# Tuning a minibinder against a bacterial DUF433 domain-containing protein

The site on this bacterial DUF433 domain-containing protein mixes two kinds of chemistry. Leucine, isoleucine and valine side chains along its helices offer hydrophobic surface, but charged residues, histidines and loop backbone lie among them. A binder has to cover the first kind without stripping the second of water and giving nothing back.

Target sequence: MRKVSIDQLEPGMVLERPILRGSTVFLGKGVVLGETAISRLRSMEIEHAFVEGSEEQPISRDEAMTLLDERFRNKEDDPLLKHIKNLVREHIAGLYD

Starting binder, 84 residues in four helices: MSEKELFERLIEKMEEVEENPSKENIEGLYDILDEIAERSPSWNEKSFKEALREILEDKRKRGFKSESLLRKIRKAIEAFPESQ

The predicted pose of the binder on its target:
Amino acid sequence: MRKVSIDQLEPGMVLERPILRGSTVFLGKGVVLGETAISRLRSMEIEHAFVEGSEEQPISRDEAMTLLDERFRNKEDDPLLKHIKNLVREHIAGLYD
Amino acid sequence: MSEKELFERLIEKMEEVEENPSKENIEGLYDILDEIAERSPSWNEKSFKEALREILEDKRKRGFKSESLLRKIRKAIEAFPESQ
């Protein structure tokens, strides 16, 4: 379950909690949001909705390093880029200590 | 976009990643590296070092939040010898 601001809702998200208008259910749990529903929600005085999904987790150091190396594997013959990449690598390594 | 502006974006994103190392922030950081990689063959070491020194000085005046990042930037400047 993820808490998402109304401005960040996208078509295809599925409600995990019902949205009420007063004492009446406006949109029920399990409803797949379409553009019309999202537009109506933006006109209401609500700030957040709860949708299906997991809370976003920080990626692991190993995953971050793997992504860096994969994206830049074929670009290591540029000495300036190599230095900039090393700066970034050292920064990422330090985030998890 | 100029060399300096691209490096400014890189440093700002590195600060954002330090505050929140989400996948989105990490991928955004690497996107900036992609832009740098497309342009860096046309850059020289002296221009790179001058850009970093200017960014470092601007950040010191405005209050740099990350001492560890500040040290890494200084180390990067020192890692490239000046061309003669």
């Amino acid at each position: 379950m993820r808490k998402v601001s109304i401005d960040q809702l996208e078509p295809g998200m599925v409600l995990e909690r019902p949205i009420l208008r007063g004492s009446t259910v406006f949109l029920g749990k399990g409803v797949v949001l379409g553009e019309t529903a999202i537009s109506r929600l933006r006109s209401m005085e609500i700030e957040h909705a709860f949708v299906e999904g997991s809370e976003e987790q920080p990626i692991s150091r190993d995953e971050a390093m793997t992504l860096l190396d994969e994206r830049f594997r074929n670009k290591e013959d540029d000495p300036l880029l190599k230095h900039i990449k090393n700066l970034v690598r050292e920064h990422i390594a330090g985030l998890y200590d | 976009m100029s060399e300096k502006e691209l490096f400014e974006r890189l440093i700002e994103k590195m600060e954002e990643v330090e505050e929140n190392p989400s996948k989105e922030n990490i991928e955004g950081l690497y996107d900036i590296l992609d832009e740098i990689a497309e342009r860096s063959p046309s850059w020289n070491e002296k221009s790179f070092k001058e850009a970093l020194r200017e960014i470092l000085e601007d950040k010191r005046k405005r209050g740099f939040k990350s001492e560890s990042l500040l040290r890494k930037i200084r180390k990067a400047i020192e890692a490239f010898p000046e061309s003669q």

All structures and outcomes here come from computational prediction, and none from a binding experiment. Each variant mutates the best binder so far, called the reference, and is compared with it.

## Variant 1: P21R, I26F, A37I, R39A

Together, P21R, I26F, A37I and R39A make the binder stickier toward the target in the model. In the loop after helix 1, Arg21 keeps proline's backbone hydrogen bond to target Ile59, packs against target Leu95 and Tyr96, and hydrogen-bonds to the Leu95 backbone. Nearby, Phe26 extends beyond target Ile59 and Ala64 to Ile92. On helix 2, Ile37 adds target Arg71 and Phe72 to alanine's partners, Lys75 and Leu81. Position 39 makes no lasting contact either way.

The wider coverage plausibly outweighs the loss of binder Asp31's salt bridge to target Arg71, though no single mutation can be credited. This variant becomes the reference.

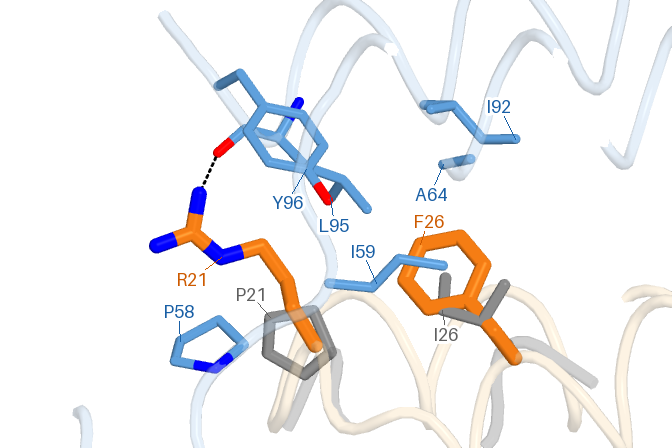
P21R and I26F near target Ile59, Ile92, Leu95 and Tyr96, with the old binder overlaid on the new pose, old side chains gray, new ones orange and target residues blue. These views use one predicted model apiece and draw its polar contacts as dashes; a bond that most other predictions lack is treated as absent in the text.

## Variant 2: E18K, L29M, F48L

With E18K, L29M and F48L, predicted binding holds steady. Met29 on helix 2 settles against target Val88 and Ile92, which leucine only grazes. However, Lys18 on helix 1 loses target His91, and Leu48 on helix 3 loses target Ile84. Gains and losses may cancel, and the reference stays.

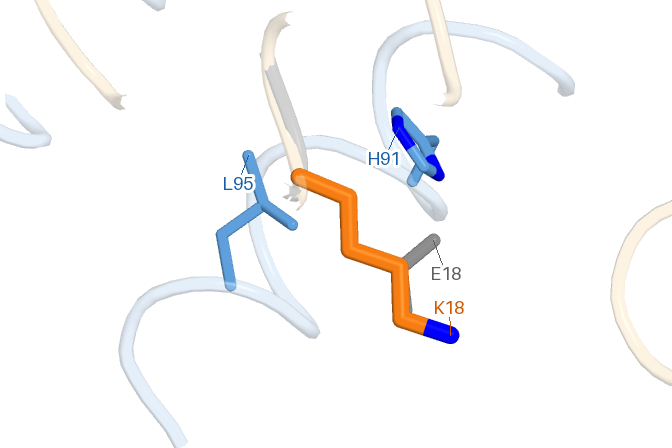
E18K beside target His91 and Leu95.

## Variant 3: E18W, K23L, Y30F

Once E18W, K23L and Y30F are made, the modelled interaction is preserved. Trp18 trades target His91 for Gln8, and Leu23 in the loop packs on target Ile59. Lacking a hydroxyl, Phe30 on helix 2 loses the hydrogen bond to the target's Ala64 backbone but still lies against Leu67, Leu68 and Arg71. The ring may therefore matter more than the hydroxyl. Nothing is carried forward.

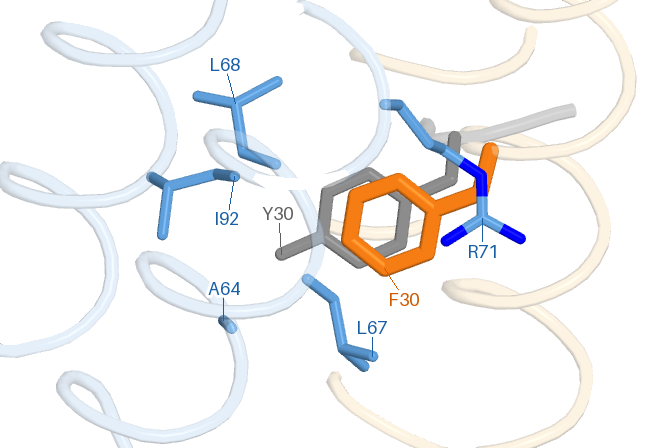
Y30F among target Ala64, Leu67, Leu68 and Arg71.

## Variant 4: S40D, A79I, F80Q

Relative to the reference, S40D, A79I and F80Q seem to leave predicted complex formation unaffected. Asp40, late in helix 2, gives up target Leu81, and Gln80 in the tail gives up target Leu80 and His83. Ile79 on helix 4 finds no stable partner. Binder Glu45 and Phe48 now engage His83, perhaps compensating. The reference is kept.

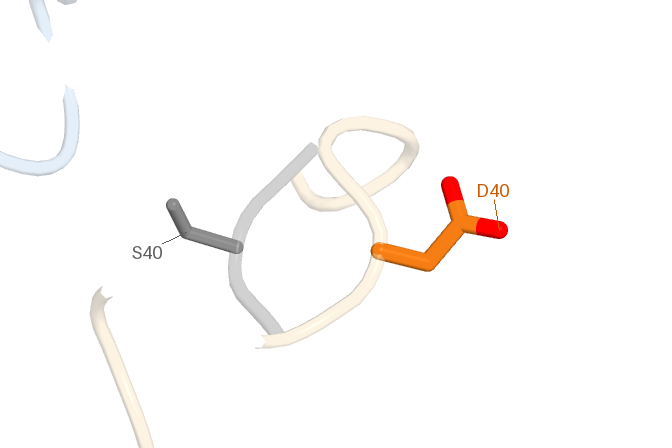
S40D with the old binder overlaid on the new pose and no target residue near enough to draw.

## Variant 5: A76T

In the model, A76T leaves the binder no more or less sticky. Alanine on helix 4 packs against target Leu87, whereas threonine only brushes Leu87 and His83. The added methyl and hydroxyl apparently find little to do, and the reference is unchanged.

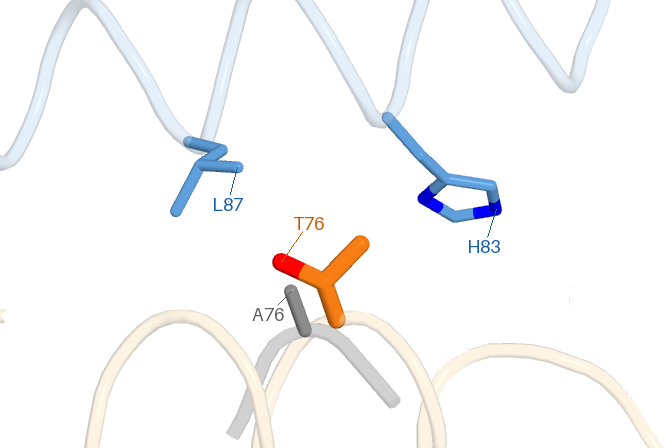
A76T beside target His83 and Leu87.

## Variant 6: E19L, F26A, L33K

With E19L, F26A and L33K, predicted binding weakens sharply. The model cannot place the binder reliably, so only the old contacts offer clues. Glu19 has no stable partner, but Phe26 covers target Ile59, Ala64 and Ile92, and Leu33 on helix 2 rests on target Phe72 and Val88. Removing a ring and putting a charge against hydrophobic surface are both likely to be costly. The variant is discarded.

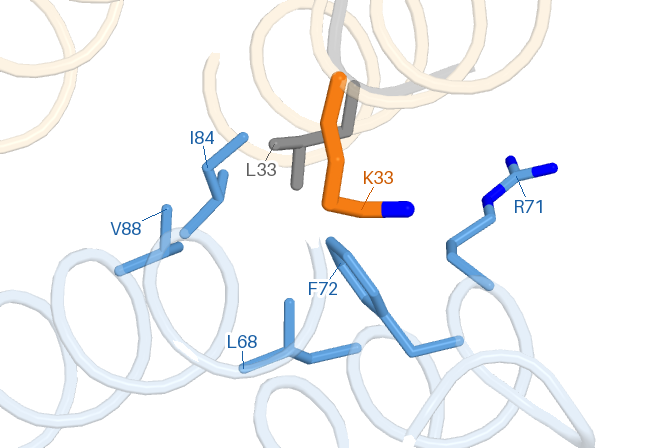
L33K overlaid on the reference pose, near target Phe72, Ile84 and Val88.

## Variant 7: L10M, E19F, I37Y

Once L10M, E19F and I37Y are in place, the computed interaction matches the reference. Met10 on helix 1 only skims the target, as leucine does, and Phe19 makes no lasting contact. Tyr37 retains target Lys75 and Leu81 but loses Arg71 and Phe72, while binder Phe26 and Tyr30 pick up hydrophobic contacts. The extra bulk brings no net gain and is not adopted.

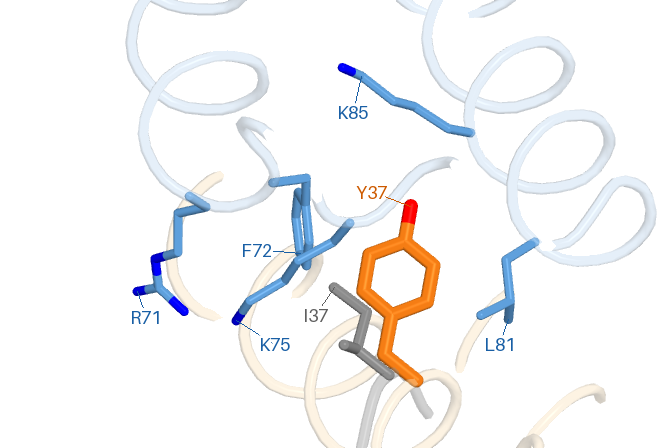
I37Y near target Arg71, Phe72, Lys75 and Leu81.

## Variant 8: K72L

Against the reference, K72L appears neutral for predicted complex formation. Binder Lys72 on helix 4 both packs against and hydrogen-bonds to target His91. Leucine loses the bond but packs on target Glu90 and His91, suggesting that hydrocarbon contact can stand in for it. Lysine stays.

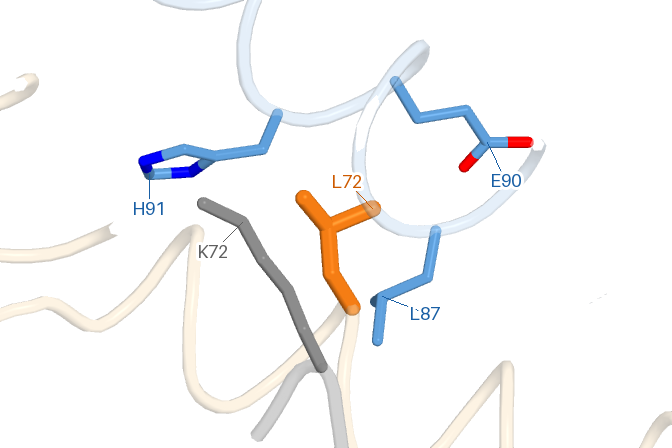
K72L beside target Leu87, Glu90 and His91.

## Variant 9: R21Y, F26V, I37K, L69H

R21Y, F26V, I37K and L69H render the modelled binder less sticky. Tyr21 packs on target Pro58, Leu95 and Tyr96 but lacks arginine's hydrogen bond to the Leu95 backbone. Val26 touches only target Ile59, leaving Ala64 and Ile92. Lys37 bonds to the target's Arg71 backbone but stops packing on Arg71 and Lys75. His69 on helix 4 gains a hydrogen bond to target His91. The new polar contacts apparently cannot repay the lost packing, and the reference stands.

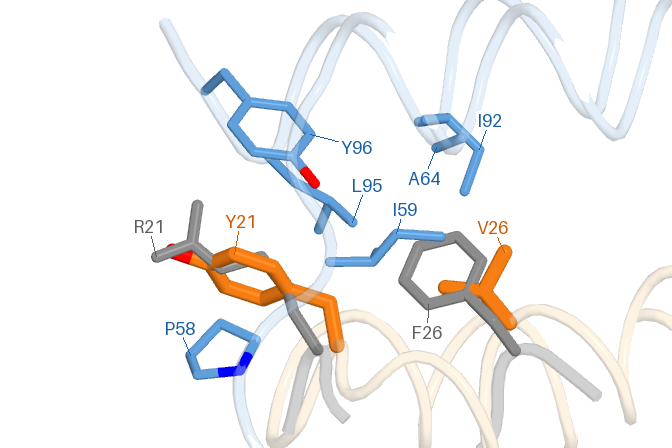
R21Y and F26V near target Pro58, Ile59, Ile92, Leu95 and Tyr96.

## Variant 10: E24K, A76T, F80M

With E24K, A76T and F80M, predicted binding improves. In the starting design, binder Glu24 sits close to target Glu56, a like charge. Lys24 instead packs on target Pro58 and Tyr96 and hydrogen-bonds to the Leu95 backbone. Its loop neighbours adjust: Phe26 gains target Leu95 and Tyr96, and Arg21 exchanges its bond to the Ile59 backbone for one to Gly94.

Thr76 again makes only light contact, and Met80 keeps target His83 but loses Leu80. Since A76T alone is neutral, E24K is a plausible contributor, but it is not tested separately. All three mutations enter the reference.

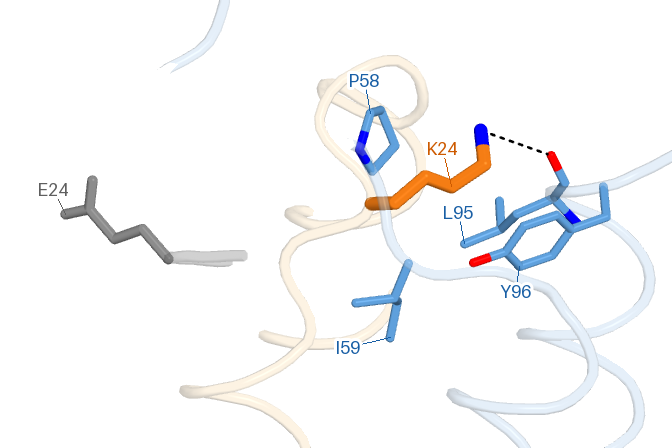
E24K near target Pro58, Leu95 and Tyr96, with the old binder overlaid on the new pose.

## Variant 11: F48V

Once F48V is made, the modelled interaction is strengthened. Valine on helix 3 keeps target Leu80 and releases Ile84. Meanwhile binder Phe7 packs on target Ile84, Asp34 on Arg71 and Thr76 on His83. A smaller side chain may let the helices seat differently, but leucine here brings no net gain in variant 2, alongside other mutations, so size is an uncertain explanation. Val48 joins the reference.

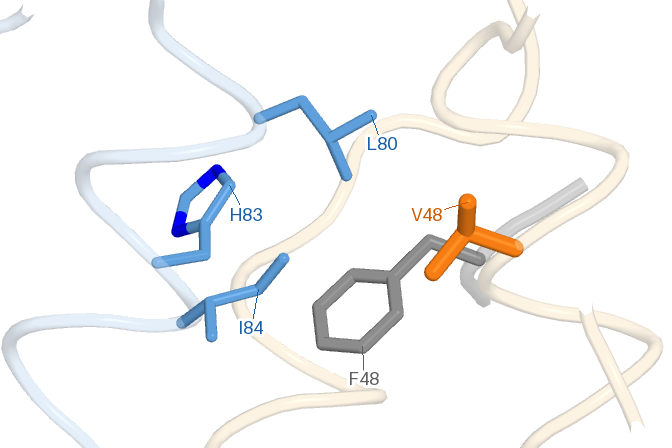
F48V beside target Leu80, His83 and Ile84.

## Variant 12: E3M, D58E, K72L

Relative to the reference, E3M, D58E and K72L seem to make no difference to predicted complex formation. Positions 3 and 58, on helices 1 and 3, have no stable target contact before or after. Leu72 again keeps the packing on target Glu90 and His91 without the hydrogen bond. None is retained.

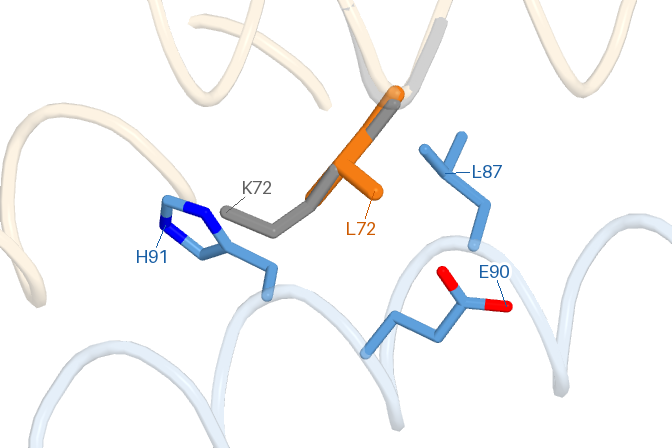
K72L near target Glu90 and His91, with the old binder overlaid on the new pose.

## Variant 13: L10Y, E18Q, R21W

L10Y, E18Q and R21W leave the binder about as sticky in the model. Tyr10 reaches target Val88 and hydrogen-bonds to His91, while binder Gln18 loses His91. Trp21 replaces arginine's bonds to the target backbone with packing on Gln57, Pro58, Leu95 and Tyr96. These look like even trades, and the reference remains.

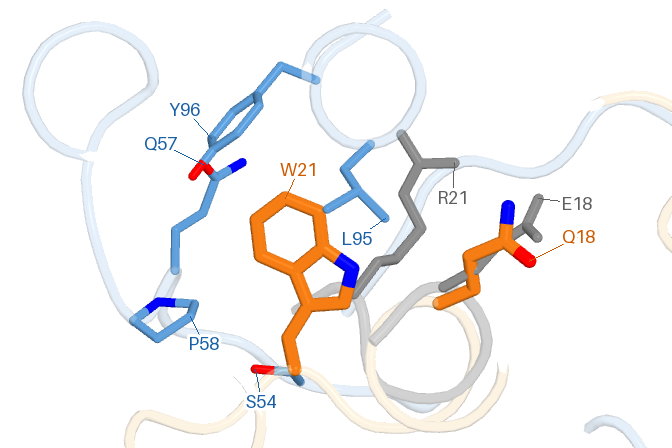
R21W and E18Q near target Gln57, Pro58, Leu95 and Tyr96, with the old binder overlaid on the new pose.

## Variant 14: K24R, Y30L, L33W, E45R

With K24R, Y30L, L33W and E45R, predicted binding weakens. Arg24 forms a salt bridge with target Glu56 but abandons Pro58, Leu95 and Tyr96, so positive charge alone does not reproduce lysine's contacts. Leu30 loses target Leu68 and tyrosine's hydrogen bonds. Trp33 trades target Val88 for Ile84 and Lys85, and Arg45 on helix 3 loses target Pro79 and His83. The cost may be shared, and the variant is dropped.

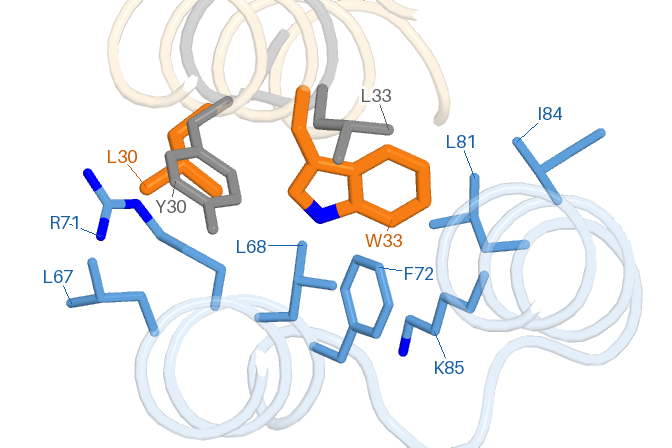
Y30L and L33W among target Leu67, Leu68, Arg71, Phe72 and Ile84.

## Variant 15: E19Q, R21P, F26I, M80F

Once E19Q, R21P, F26I and M80F are made, the computed interaction is undermined. Pro21 has no side-chain donor for the target's Gly94 and Leu95 backbone, and Ile26 falls short of target Ile92, Leu95 and Tyr96. Binder Lys24 loses its contacts in the same region. Phe80 regains target Leu80, and Gln19 has no lasting partner. The loop's retreat from the target's C-terminal end is the likely cause. The reference is kept.

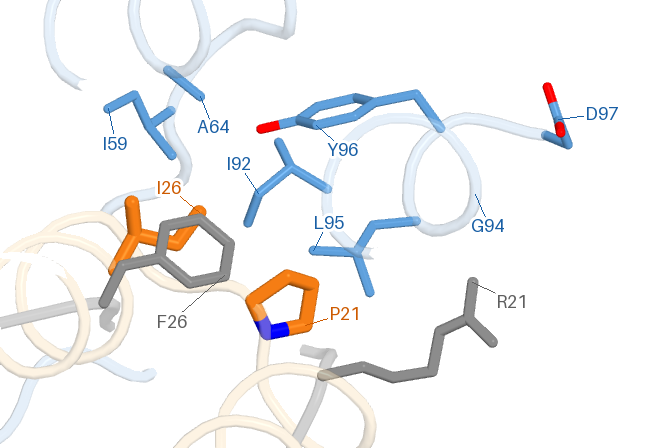
F26I and R21P near target Ile59, Ile92, Leu95 and Tyr96.

## Variant 16: S22M, L29K, S40A, E45D

Compared with the reference, S22M, L29K, S40A and E45D seem to disfavor predicted complex formation strongly. No trustworthy pose emerges. In the reference, Ser22 grazes target Pro58, Ser40 touches Leu81, Glu45 hydrogen-bonds to His83, and Leu29 lies against Val88 and Ile92. Methionine at 29 is tolerated in variant 2, which makes lysine's charge on this nonpolar patch a leading but unproven suspect. The variant is discarded.

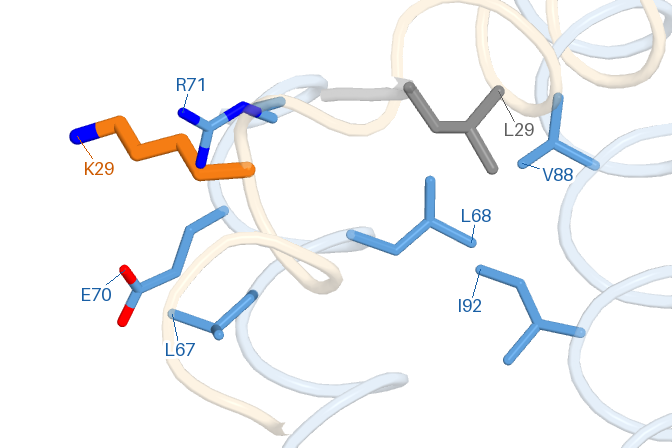
L29K overlaid on the reference pose, near target Leu68, Val88 and Ile92.

## Variant 17: L10Y, M14V, N44R, L69A

L10Y, M14V, N44R and L69A make the modelled binder far less sticky. The pose shifts. Val14 on helix 1 still touches target His91 but loses Leu87 and the backbone hydrogen bond to His91. Ala69 loses His91, Tyr10 only grazes target Val88, and loop residue Arg44 has no stable partner. Binder Phe7, Val17 and Glu18 also lose contacts. Because L10Y is tolerated in variant 13, the shortened side chains at 14 and 69 are more suspect. Nothing is adopted.

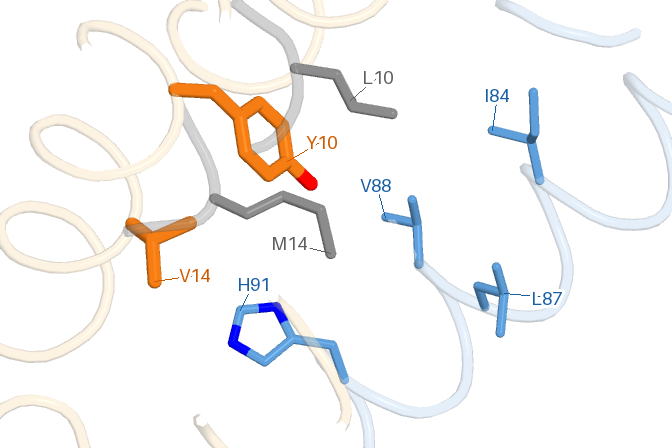
M14V and L10Y near target Leu87, Val88 and His91.

## Variant 18: S22T, T76I, A79L

With S22T, T76I and A79L, predicted binding declines. Thr22 meets target Glu56, Ile76 adds target Leu87 to His83, and Leu79 skims His83 as alanine does. These local contacts do not explain the decline. It may instead reflect binder Lys24 losing target Pro58 and its bond to Leu95, although the same losses are tolerated in variant 12. The reference stays.

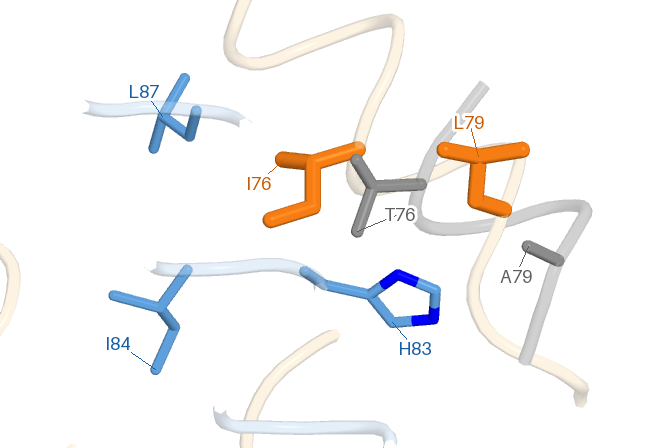
T76I and A79L beside target His83, Ile84 and Leu87.

## The final design

The best design is variant 11, carrying P21R, E24K, I26F, A37I, R39A, F48V, A76T and F80M. It is predicted to bind far better than the starting binder, with a confidently modelled interface.

Final sequence: MSEKELFERLIEKMEEVEENRSKKNFEGLYDILDEIIEASPSWNEKSVKEALREILEDKRKRGFKSESLLRKIRKTIEAMPESQ

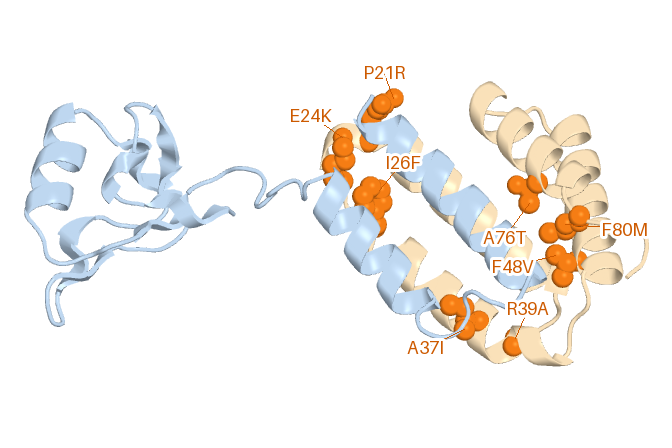
The final complex, with the target pale blue, the binder pale orange and side chains that differ from the start as orange spheres.

## What this target wants

The predictions favor a hydrophobic helix 2: Leu29 and Leu33 against target Phe72, Val88 and Ile92, an aromatic ring at 30 against target Leu67, Leu68 and Arg71, and Ile37 reaching target Leu81. Binder Asp34 supplies a salt bridge to Arg71. In the preceding loop they favor Phe26 spanning target Ile59 to Tyr96, flanked by Arg21 and Lys24, whose long side chains can both pack and donate hydrogen bonds to the target backbone. Tryptophan at 21 also appears acceptable.

Around target Leu87 and His91, the models favor keeping binder Met14 and Leu69, while position 72 accepts lysine or leucine. Near target Leu80 they prefer valine to phenylalanine at binder position 48, the only gain traced to a single mutation.

They disfavor variants with a smaller residue at 26, lysine at 29 or 33, or shortened side chains at 14 and 69, though each of these appears only alongside other mutations. Overall, the predictions favor well-fitted hydrophobic coverage over added bulk or polar contacts gained at its expense.